A helical minibinder against a BolA family transcriptional regulator

The binder covers a surface of a bacterial BolA family transcriptional regulator where a helical stretch lies beside a β-strand, with short loops at the edges. Structures and effects on binding all come from computational prediction, and none is a laboratory measurement.

Target sequence: MYREPRGSVTRAGVNPEEMQKRIETAIPGASARVEGADRHFSAVVVAPAFEGRTRVEQHQMIYALFREEMASEEVHALALRTCTPAEREKETQNVAGHP

Starting binder, 94 residues: PEIRFYLYMDLQLLASEDFDTYSEKEIRKIFRNLVSLAKRMSPRRRRILIRYLERIKEKMEKILESDDENARKSAKIIIERLEELIEFIRRMIQ

A model of the two together, with the target as the first chain:
């Protein structure tokens, strides 16, 4: 059986699983959850690399990973939420222990 | 640099749920970048840009009805900048 789809690259549209992997590979220690379809995506990313950076800078770090796809419009919209592990840890401790 | 990448990045920064955490300096920089990008666009791409900017402005105008004072303050600043940018682009199309 010979199935060598030349188009494995061309059939691979941008999808949440590939986007999550790219973020987590490129940003050390990052944890990403990506949702969406039809060129419209959202992601929640937690990374130690965001420490000391503004929200604008954190978002720019992620958008830079999808430069080609945003230029080609394969990613038309990518809504981001970002935070550091320290911010997430502080939120968890506040909820668990005290409001 | 690729115009489309920088364009979509800046538009999404303005449309972000985190927009009210941006400093005024960061907001001004985003709009300066959008002006620069608009100058390098065809008339067709400028018309498309206006549509995106108008949609962002509509979202910000709804936020003016919010109970969140910080969100209203940030939205007002962004609306003023959007109006200026849209007018600037319209004059270029003329």
């Amino acid at each position: 059986m010979y199935r060598e789809p030349r188009g494995s690259v061309t059939r691979a549209g941008v999808n949440p699983e590939e986007m999550q992997k790219r973020i987590e590979t490129a940003i050390p220690g990052a944890s990403a959850r990506v949702e969406g379809a039809d060129r419209h995506f959202s992601a929640v990313v937690v990374a130690p690399a965001f420490e000391g950076r503004t929200r604008v800078e954190q978002h720019q770090m992620i958008y830079a990973l999808f430069r080609e796809e945003m230029a080609s419009e394969e990613v038309h919209a990518l809504a981001l939420r970002t935070c550091t592990p320290a911010e997430r840890e502080k939120e968890t401790q506040n909820v668990a222990g005290h409001p | 640099p690729e115009i489309r990448f920088y364009l979509y990045m800046d538009l999404q920064l303005l449309a972000s749920e985190d927009f009210d955490t941006y400093s005024e300096k960061e907001i001004r920089k985003i709009f300066r970048n959008l002006v620069s990008l608009a100058k390098r666009m065809s008339p067709r791409r400028r018309r498309i840009l206006i549509r995106y900017l108008e949609r962002i402005k509509e979202k910000m105008e709804k936020i003016l009805e919010s109970d969140d004072e910080n969100a209203r303050k940030s939205a007002k600043i962004i609306i003023e900048r959007l109006e200026e940018l849209i007018e600037f682009i319209r004059r270029m199309i003329q």

The binder's first helix lies across target H59, Y63 and M70, while the following loop and second helix reach target T54, R55 and V56. Each step makes substitutions in the reference, the best design so far, and is compared with it.

Step 1. For the E2L/F5M/Q12F variant, binding probably deteriorates sharply. No reliable complex emerges. In the reference, binder E2 forms a salt bridge with target R67, binder F5 rests against target Y63, A64, R67 and M70, and binder Q12 hydrogen-bonds to the backbone of target L78. The substitutions remove a charge, an aromatic ring and an amide together, so the cause cannot be assigned.

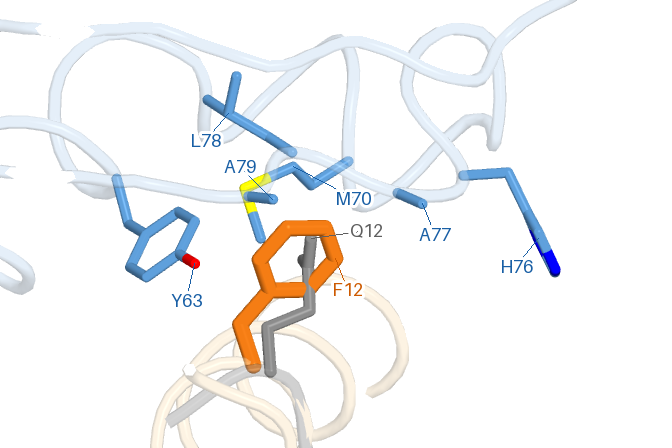
Q12F overlaid on the earlier pose near target Y63 and L78, with the old side chain gray, the new one orange and target residues blue. Each close-up shows one of several predicted models, with close polar atoms joined by dashes; the description keeps to bonds found in a majority of the models.

Step 2. R4H/Q12D/E26L is predicted to be highly unfavorable for binding. Its placement on the target is uncertain. Binder R4 had paired with target E73, and binder E26 had hydrogen-bonded to target T54. Histidine is shorter and mostly uncharged, leucine cannot hydrogen-bond through its side chain, and aspartate has no donor to offer the target strand. Any of these may contribute.

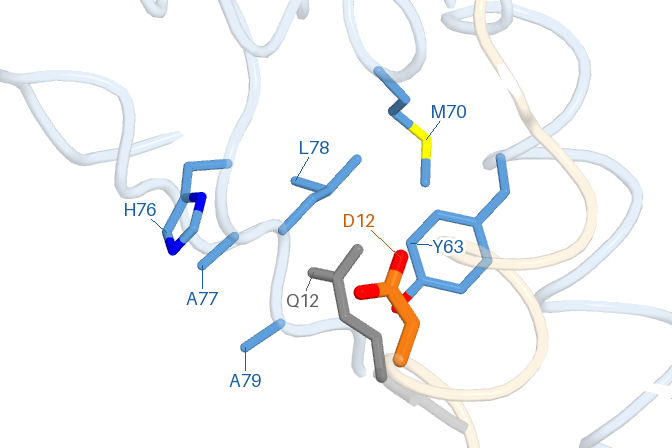
Q12D overlaid on the earlier pose, beside target Y63, H76 and L78.

Step 3. Against the target, the L13N/D18N/Y52F variant is predicted to perform far worse than the reference. The model finds no dependable pose. Binder L13 had lain against target V56, H59 and Y63, a largely nonpolar patch that probably suits asparagine poorly. Binder D18, which hydrogen-bonded to target H59 beside R55, also loses its charge. Binder Y52 had only grazed target H76.

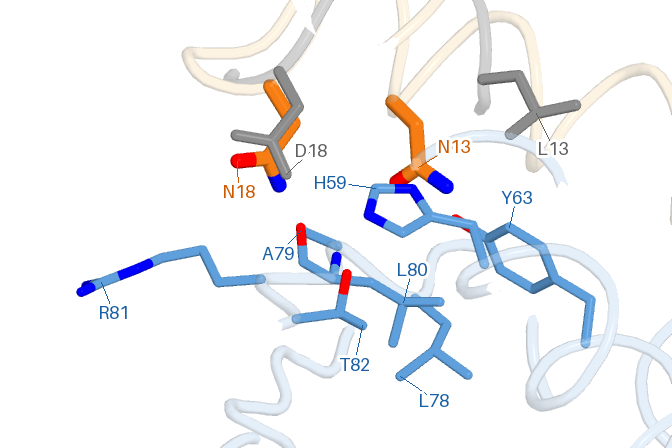
L13N and D18N overlaid on the earlier pose, near target H59, Y63 and R81.

Step 4. Versus the reference, Y8R/D18M is expected to bind better. Binder Y8 had hydrogen-bonded to target E73. Arginine forms a salt bridge there, lies against target M70 and H76, and hydrogen-bonds to both the backbone and side chain of H76. Binder M18 gives up the hydrogen bond to target H59 but still touches H59 and R55, and now reaches R81. Binder R4 and Q12 lose some packing, against target E73 and L78 respectively. Both new side chains are long and flexible, and their wider reach may explain the gain, though their shares are unknown. Both are carried forward.

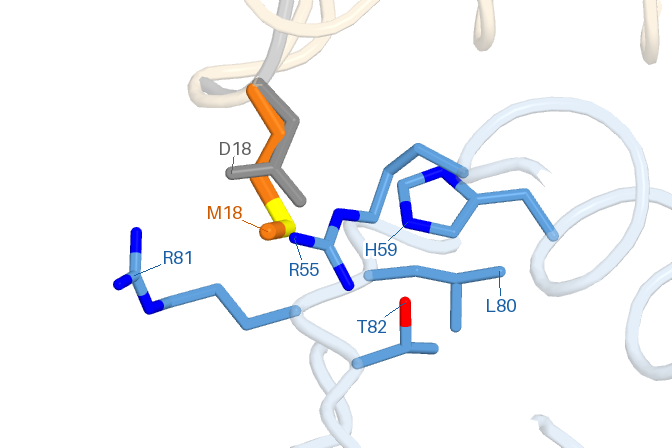
D18M among target R55, H59 and R81.

Step 5. The F19P/T21S variant gives a predicted loss of affinity. Binder position 19 has no lasting target contact in either form, and S21 touches target R55 as T21 did. The differences lie elsewhere: binder M18 leaves target R55, binder E17 loses its salt bridge to target R81, and binder R8 loses a hydrogen bond to target H76, although binder Y22 gains one to target H59. Proline restricts the backbone and may reshape this loop.

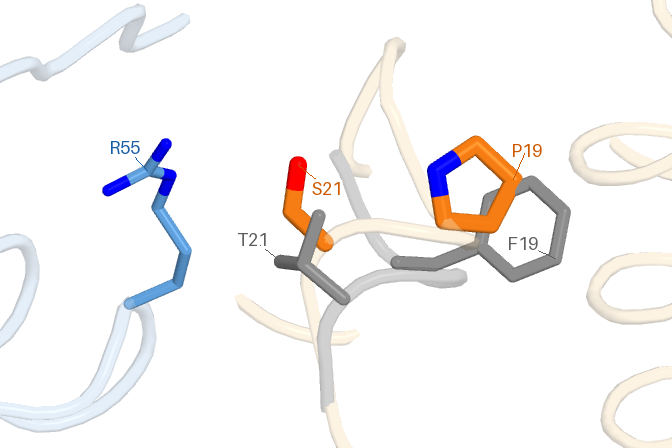
T21S and F19P, with target R55.

Step 6. For the R8Q/L13R/E17L variant, binding probably weakens greatly. No trustworthy pose is obtained. Glutamine and leucine cannot maintain the salt bridges from binder R8 to target E73 and from binder E17 to target R81. Arginine at binder position 13 also brings a charge to the patch that leucine covered.

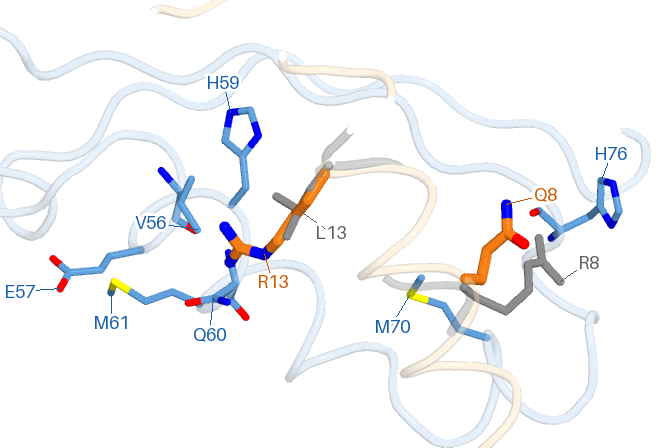
R8Q and L13R overlaid on the earlier pose, near target V56, H59, M70 and H76.

Step 7. R8F/E26V is predicted to be strongly unfavorable. The complex is not modelled with confidence. Both substitutions put hydrocarbon in place of polar partners, those of target E73 and T54 respectively. A ring alone is unlikely to be the problem at binder position 8, since the starting tyrosine was accommodated, but tyrosine could hydrogen-bond to target E73.

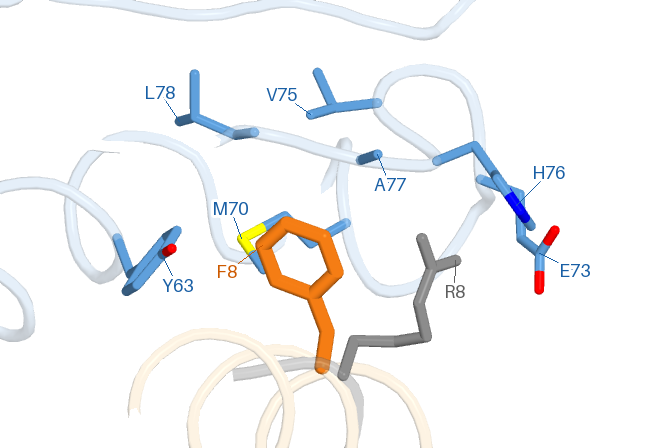
R8F overlaid on the earlier pose, beside target M70, E73 and H76.

Step 8. The E17S/E26G variant is predicted to perform far worse than the reference. Binder S17 loses the salt bridge to target R81, while G26 loses the hydrogen bond to target T54 and only brushes V56. Binder M18 also comes away from target R55, H59 and R81. New contacts from binder Q12 to target Y63, M70 and H76 apparently fail to compensate. The two glutamates may help hold this end of the interface, and glycine may also loosen the second helix.

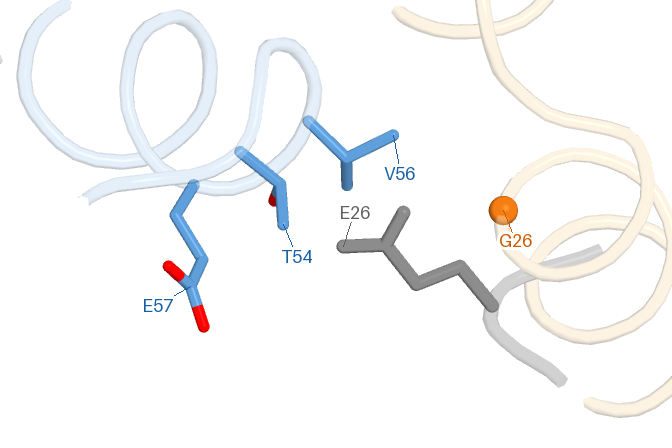
E26G beside target T54, V56 and E57.

Step 9. Versus the reference, R8S/T21Y is expected to bind much more weakly. The binder has no well-defined placement. Serine is probably too short to span target M70, E73 and H76 as arginine did, and tyrosine adds bulk where binder T21 met target R55.

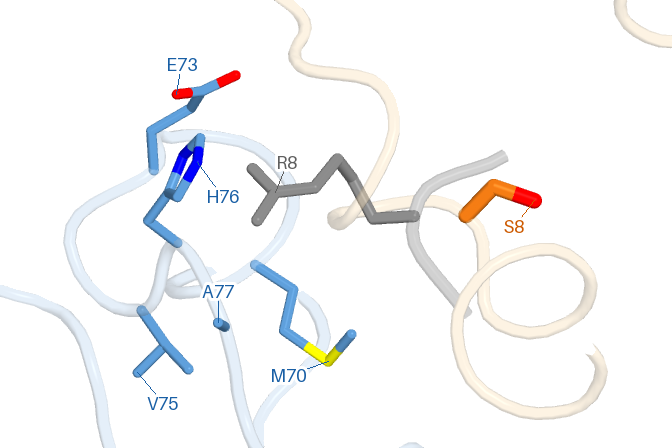
R8S overlaid on the earlier pose, near target M70, E73 and H76.

Step 10. P1N/Q12P/M18L brings a large predicted loss of affinity. The resulting pose is unreliable. Binder P1 had scarcely reached target A71, so the other substitutions are likelier causes. Proline at position 12 tends to disrupt the helix and removes the hydrogen bond to target L78. Leucine at 18 has less reach than the methionine that touched target R55, H59 and R81.

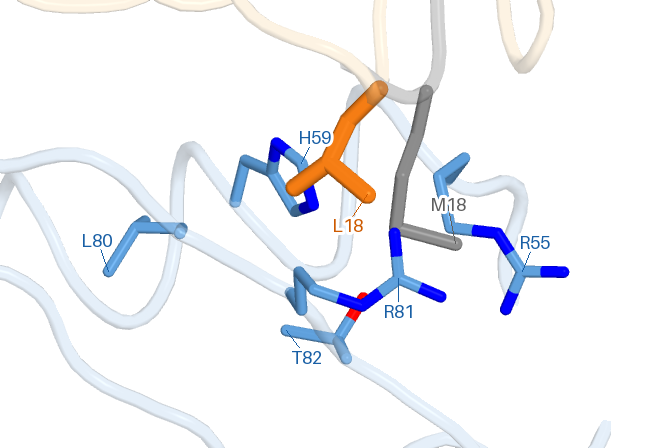
M18L overlaid on the earlier pose, among target R55, H59 and R81.

Step 11. For the R8H/S16W variant, binding probably falls steeply. Again, no reliable complex is found. Histidine lacks the length and steady charge with which binder R8 engaged target E73. Binder S16 sat just within reach of target H59 and L80, where tryptophan may not fit.

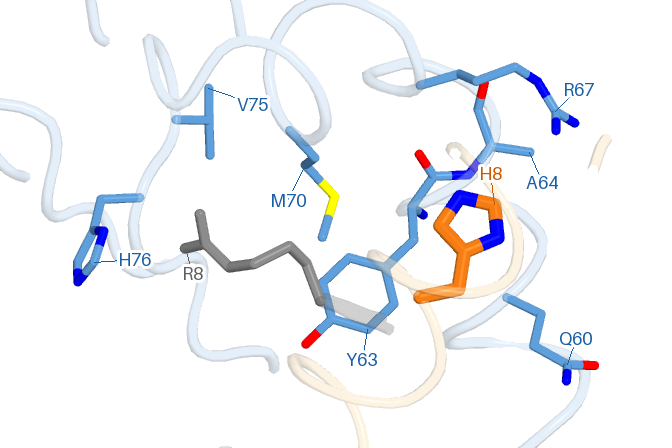
R8H overlaid on the earlier pose, near target Y63, M70 and H76.

Step 12. E2Q/Y6W is predicted to be unfavorable for binding. Both binder positions make only marginal contact with target R67, before and after. Losing a negative charge near that arginine could matter, but the contacts do not explain the decline.

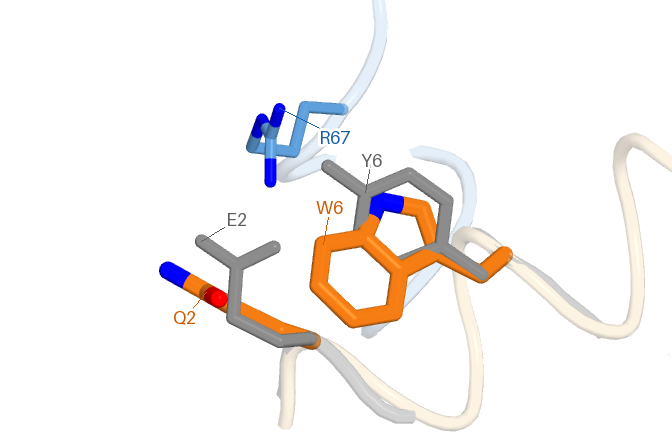
Y6W and E2Q beside target R67.

Step 13. Against the target, the E2H/Y6I/Y52N variant is predicted to perform on par with the reference. Binder H2 still grazes target R67, while I6 and N52 lose faint contacts with target R67 and H76. These positions appear peripheral, and the result argues against charge loss at position 2 as the sole cause in step 12. The reference is retained.

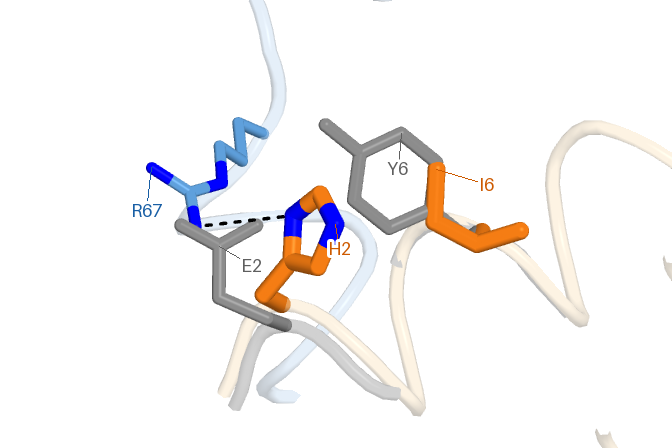
E2H and Y6I beside target R67.

Step 14. Versus the reference, Q12N/Y52D/I63A is expected to bind better. Binder N12, one methylene shorter than glutamine, gives up contact with target A77 but stays against Y63 and hydrogen-bonds to the backbone of both H76 and L78. Binder R8 loses its hydrogen bonds to target H76, and binder E17 its salt bridge to target R81. Binder D52 and A63 have no persistent target contact. The fit of the shorter amide to the strand is a plausible explanation, though it is not tested alone. All three substitutions are carried forward.

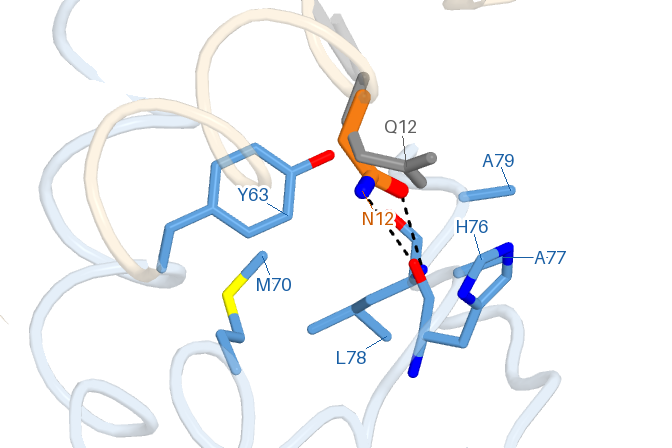
Q12N beside target Y63, H76 and L78.

Step 15. The R4V/L13Q/M18W variant shows a large predicted loss of affinity. The binder shifts on the target. Binder V4 loses target A71, and Q13 leaves target V56 while forming hydrogen bonds to Y63 and the backbone of L80. Binder W18 leaves target R55 and H59 to lie on S42–V44 and A79–R81. Binder R8 also loses its packing against target M70 and H76. The new contacts seem a poor exchange for the original alignment.

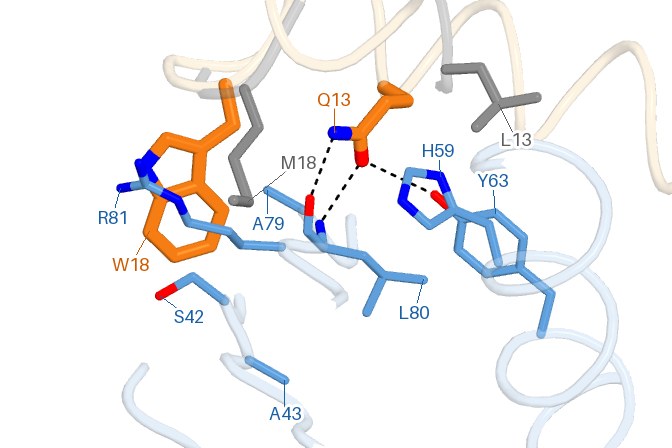
M18W and L13Q near target S42, H59, Y63 and L80, with the old binder overlaid on the new pose.

Step 16. For the R8L/N12L variant, binding probably deteriorates severely. No pose is predicted with confidence. The leucines can replace neither the salt bridge to target E73 nor the hydrogen bonds to the backbone of target H76 and L78, which suggests that nonpolar contact alone is insufficient here.

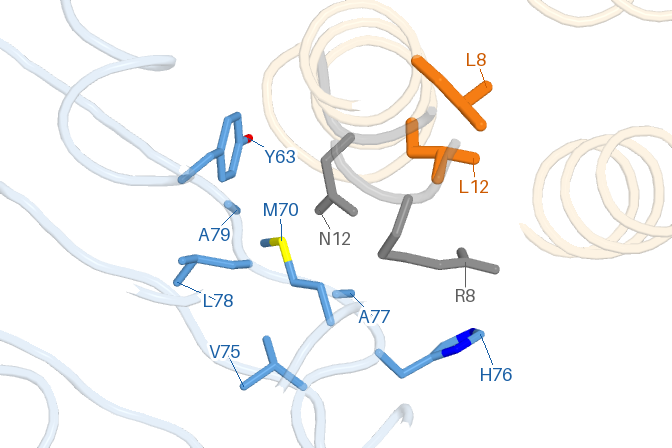
N12L and R8L near target Y63, M70, H76 and L78.

Step 17. N12W/E26M is predicted to be very unfavorable. Binder W12 covers more of the target, touching Y63, M70 and H76–L78, but makes neither of the asparagine's hydrogen bonds. Binder M26 stays against target T54 and V56, also without a hydrogen bond. Extra packing apparently does not repay these polar losses.

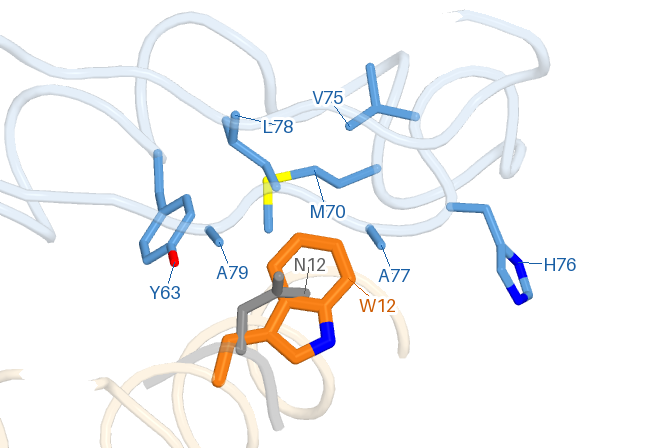
N12W among target Y63, M70 and H76–L78.

Step 18. The F5Y/M9A/Y22H variant is predicted to perform far worse than the reference. Binder Y5 keeps the phenylalanine's contacts and adds a hydrogen bond to the backbone of target A64. However, binder A9 no longer reaches target Q60, H22 leaves target R55 and V56, and binder M18 loses target R55 and H59. Reduced packing is the likelier cause, and the effect of F5Y alone is unknown.

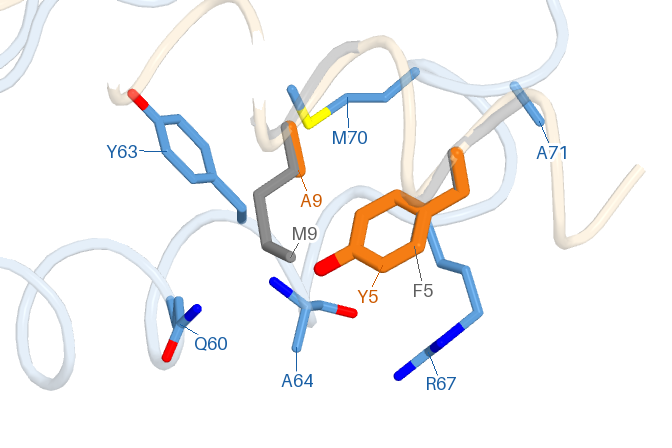
F5Y and M9A near target Q60, Y63, A64 and R67.

Step 19. Versus the reference, F5M/L13V is expected to bind far worse. The model cannot place the binder reliably. Both binder positions remain hydrophobic, but methionine lacks the flat ring that rested by target Y63 and M70, and valine is shorter than leucine and less suited to a helix. Shape therefore seems to matter at one or both positions.

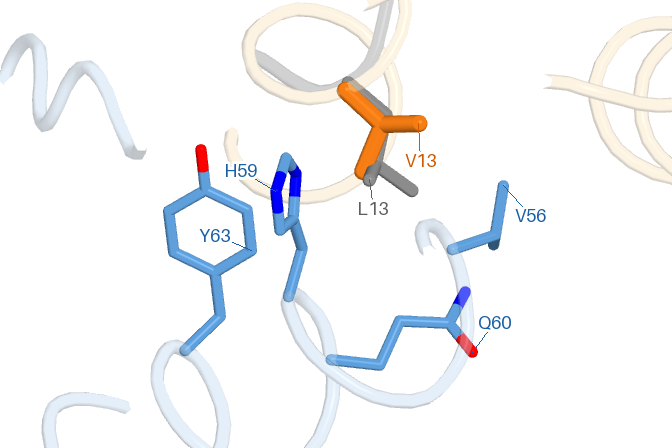
L13V beside target V56, H59 and Y63.

The best design is that of step 14, which differs from the start by Y8R/Q12N/D18M/Y52D/I63A. Its interface is modelled with confidence, and its predicted binding is far better than that of the starting binder.

Final sequence: PEIRFYLRMDLNLLASEMFDTYSEKEIRKIFRNLVSLAKRMSPRRRRILIRDLERIKEKMEKALESDDENARKSAKIIIERLEELIEFIRRMIQ

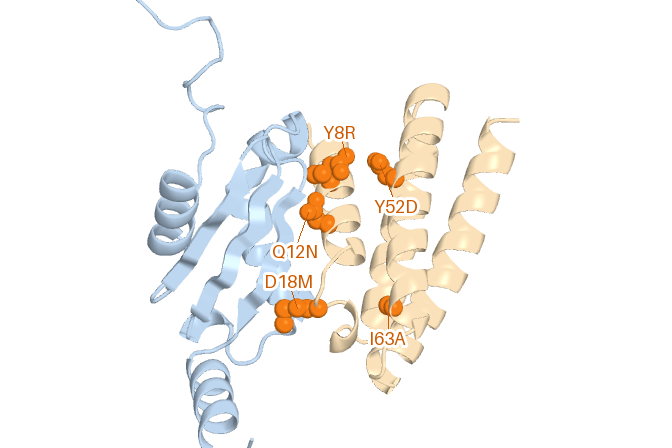
The final complex, with the target pale blue, the binder pale orange and the side chains that differ from the start as orange spheres.

The predictions favor a hydrophobic face on the binder's first helix: an aromatic ring at position 5, methionine at 9 and leucine at 13, all meeting target Y63. Beside it, they favor arginine at binder position 8 to pair with target E73 and a short amide at 12 to bond to the backbone of target H76 and L78. At the other end, they favor methionine at binder position 18 and tyrosine at 22 around target R55, with glutamate at 26 bonded to target T54. Binder positions 2, 6 and 52 appear less constrained, though not every change there is tolerated.

Because the substitutions come in groups, these preferences are inferences. The predictions argue against nonpolar residues at binder positions 8, 12 and 26, polar or shorter ones at 13, and proline in the contacting helix or loop. They also argue against adding bulk that widens contact at the expense of hydrogen bonds or the binder's alignment.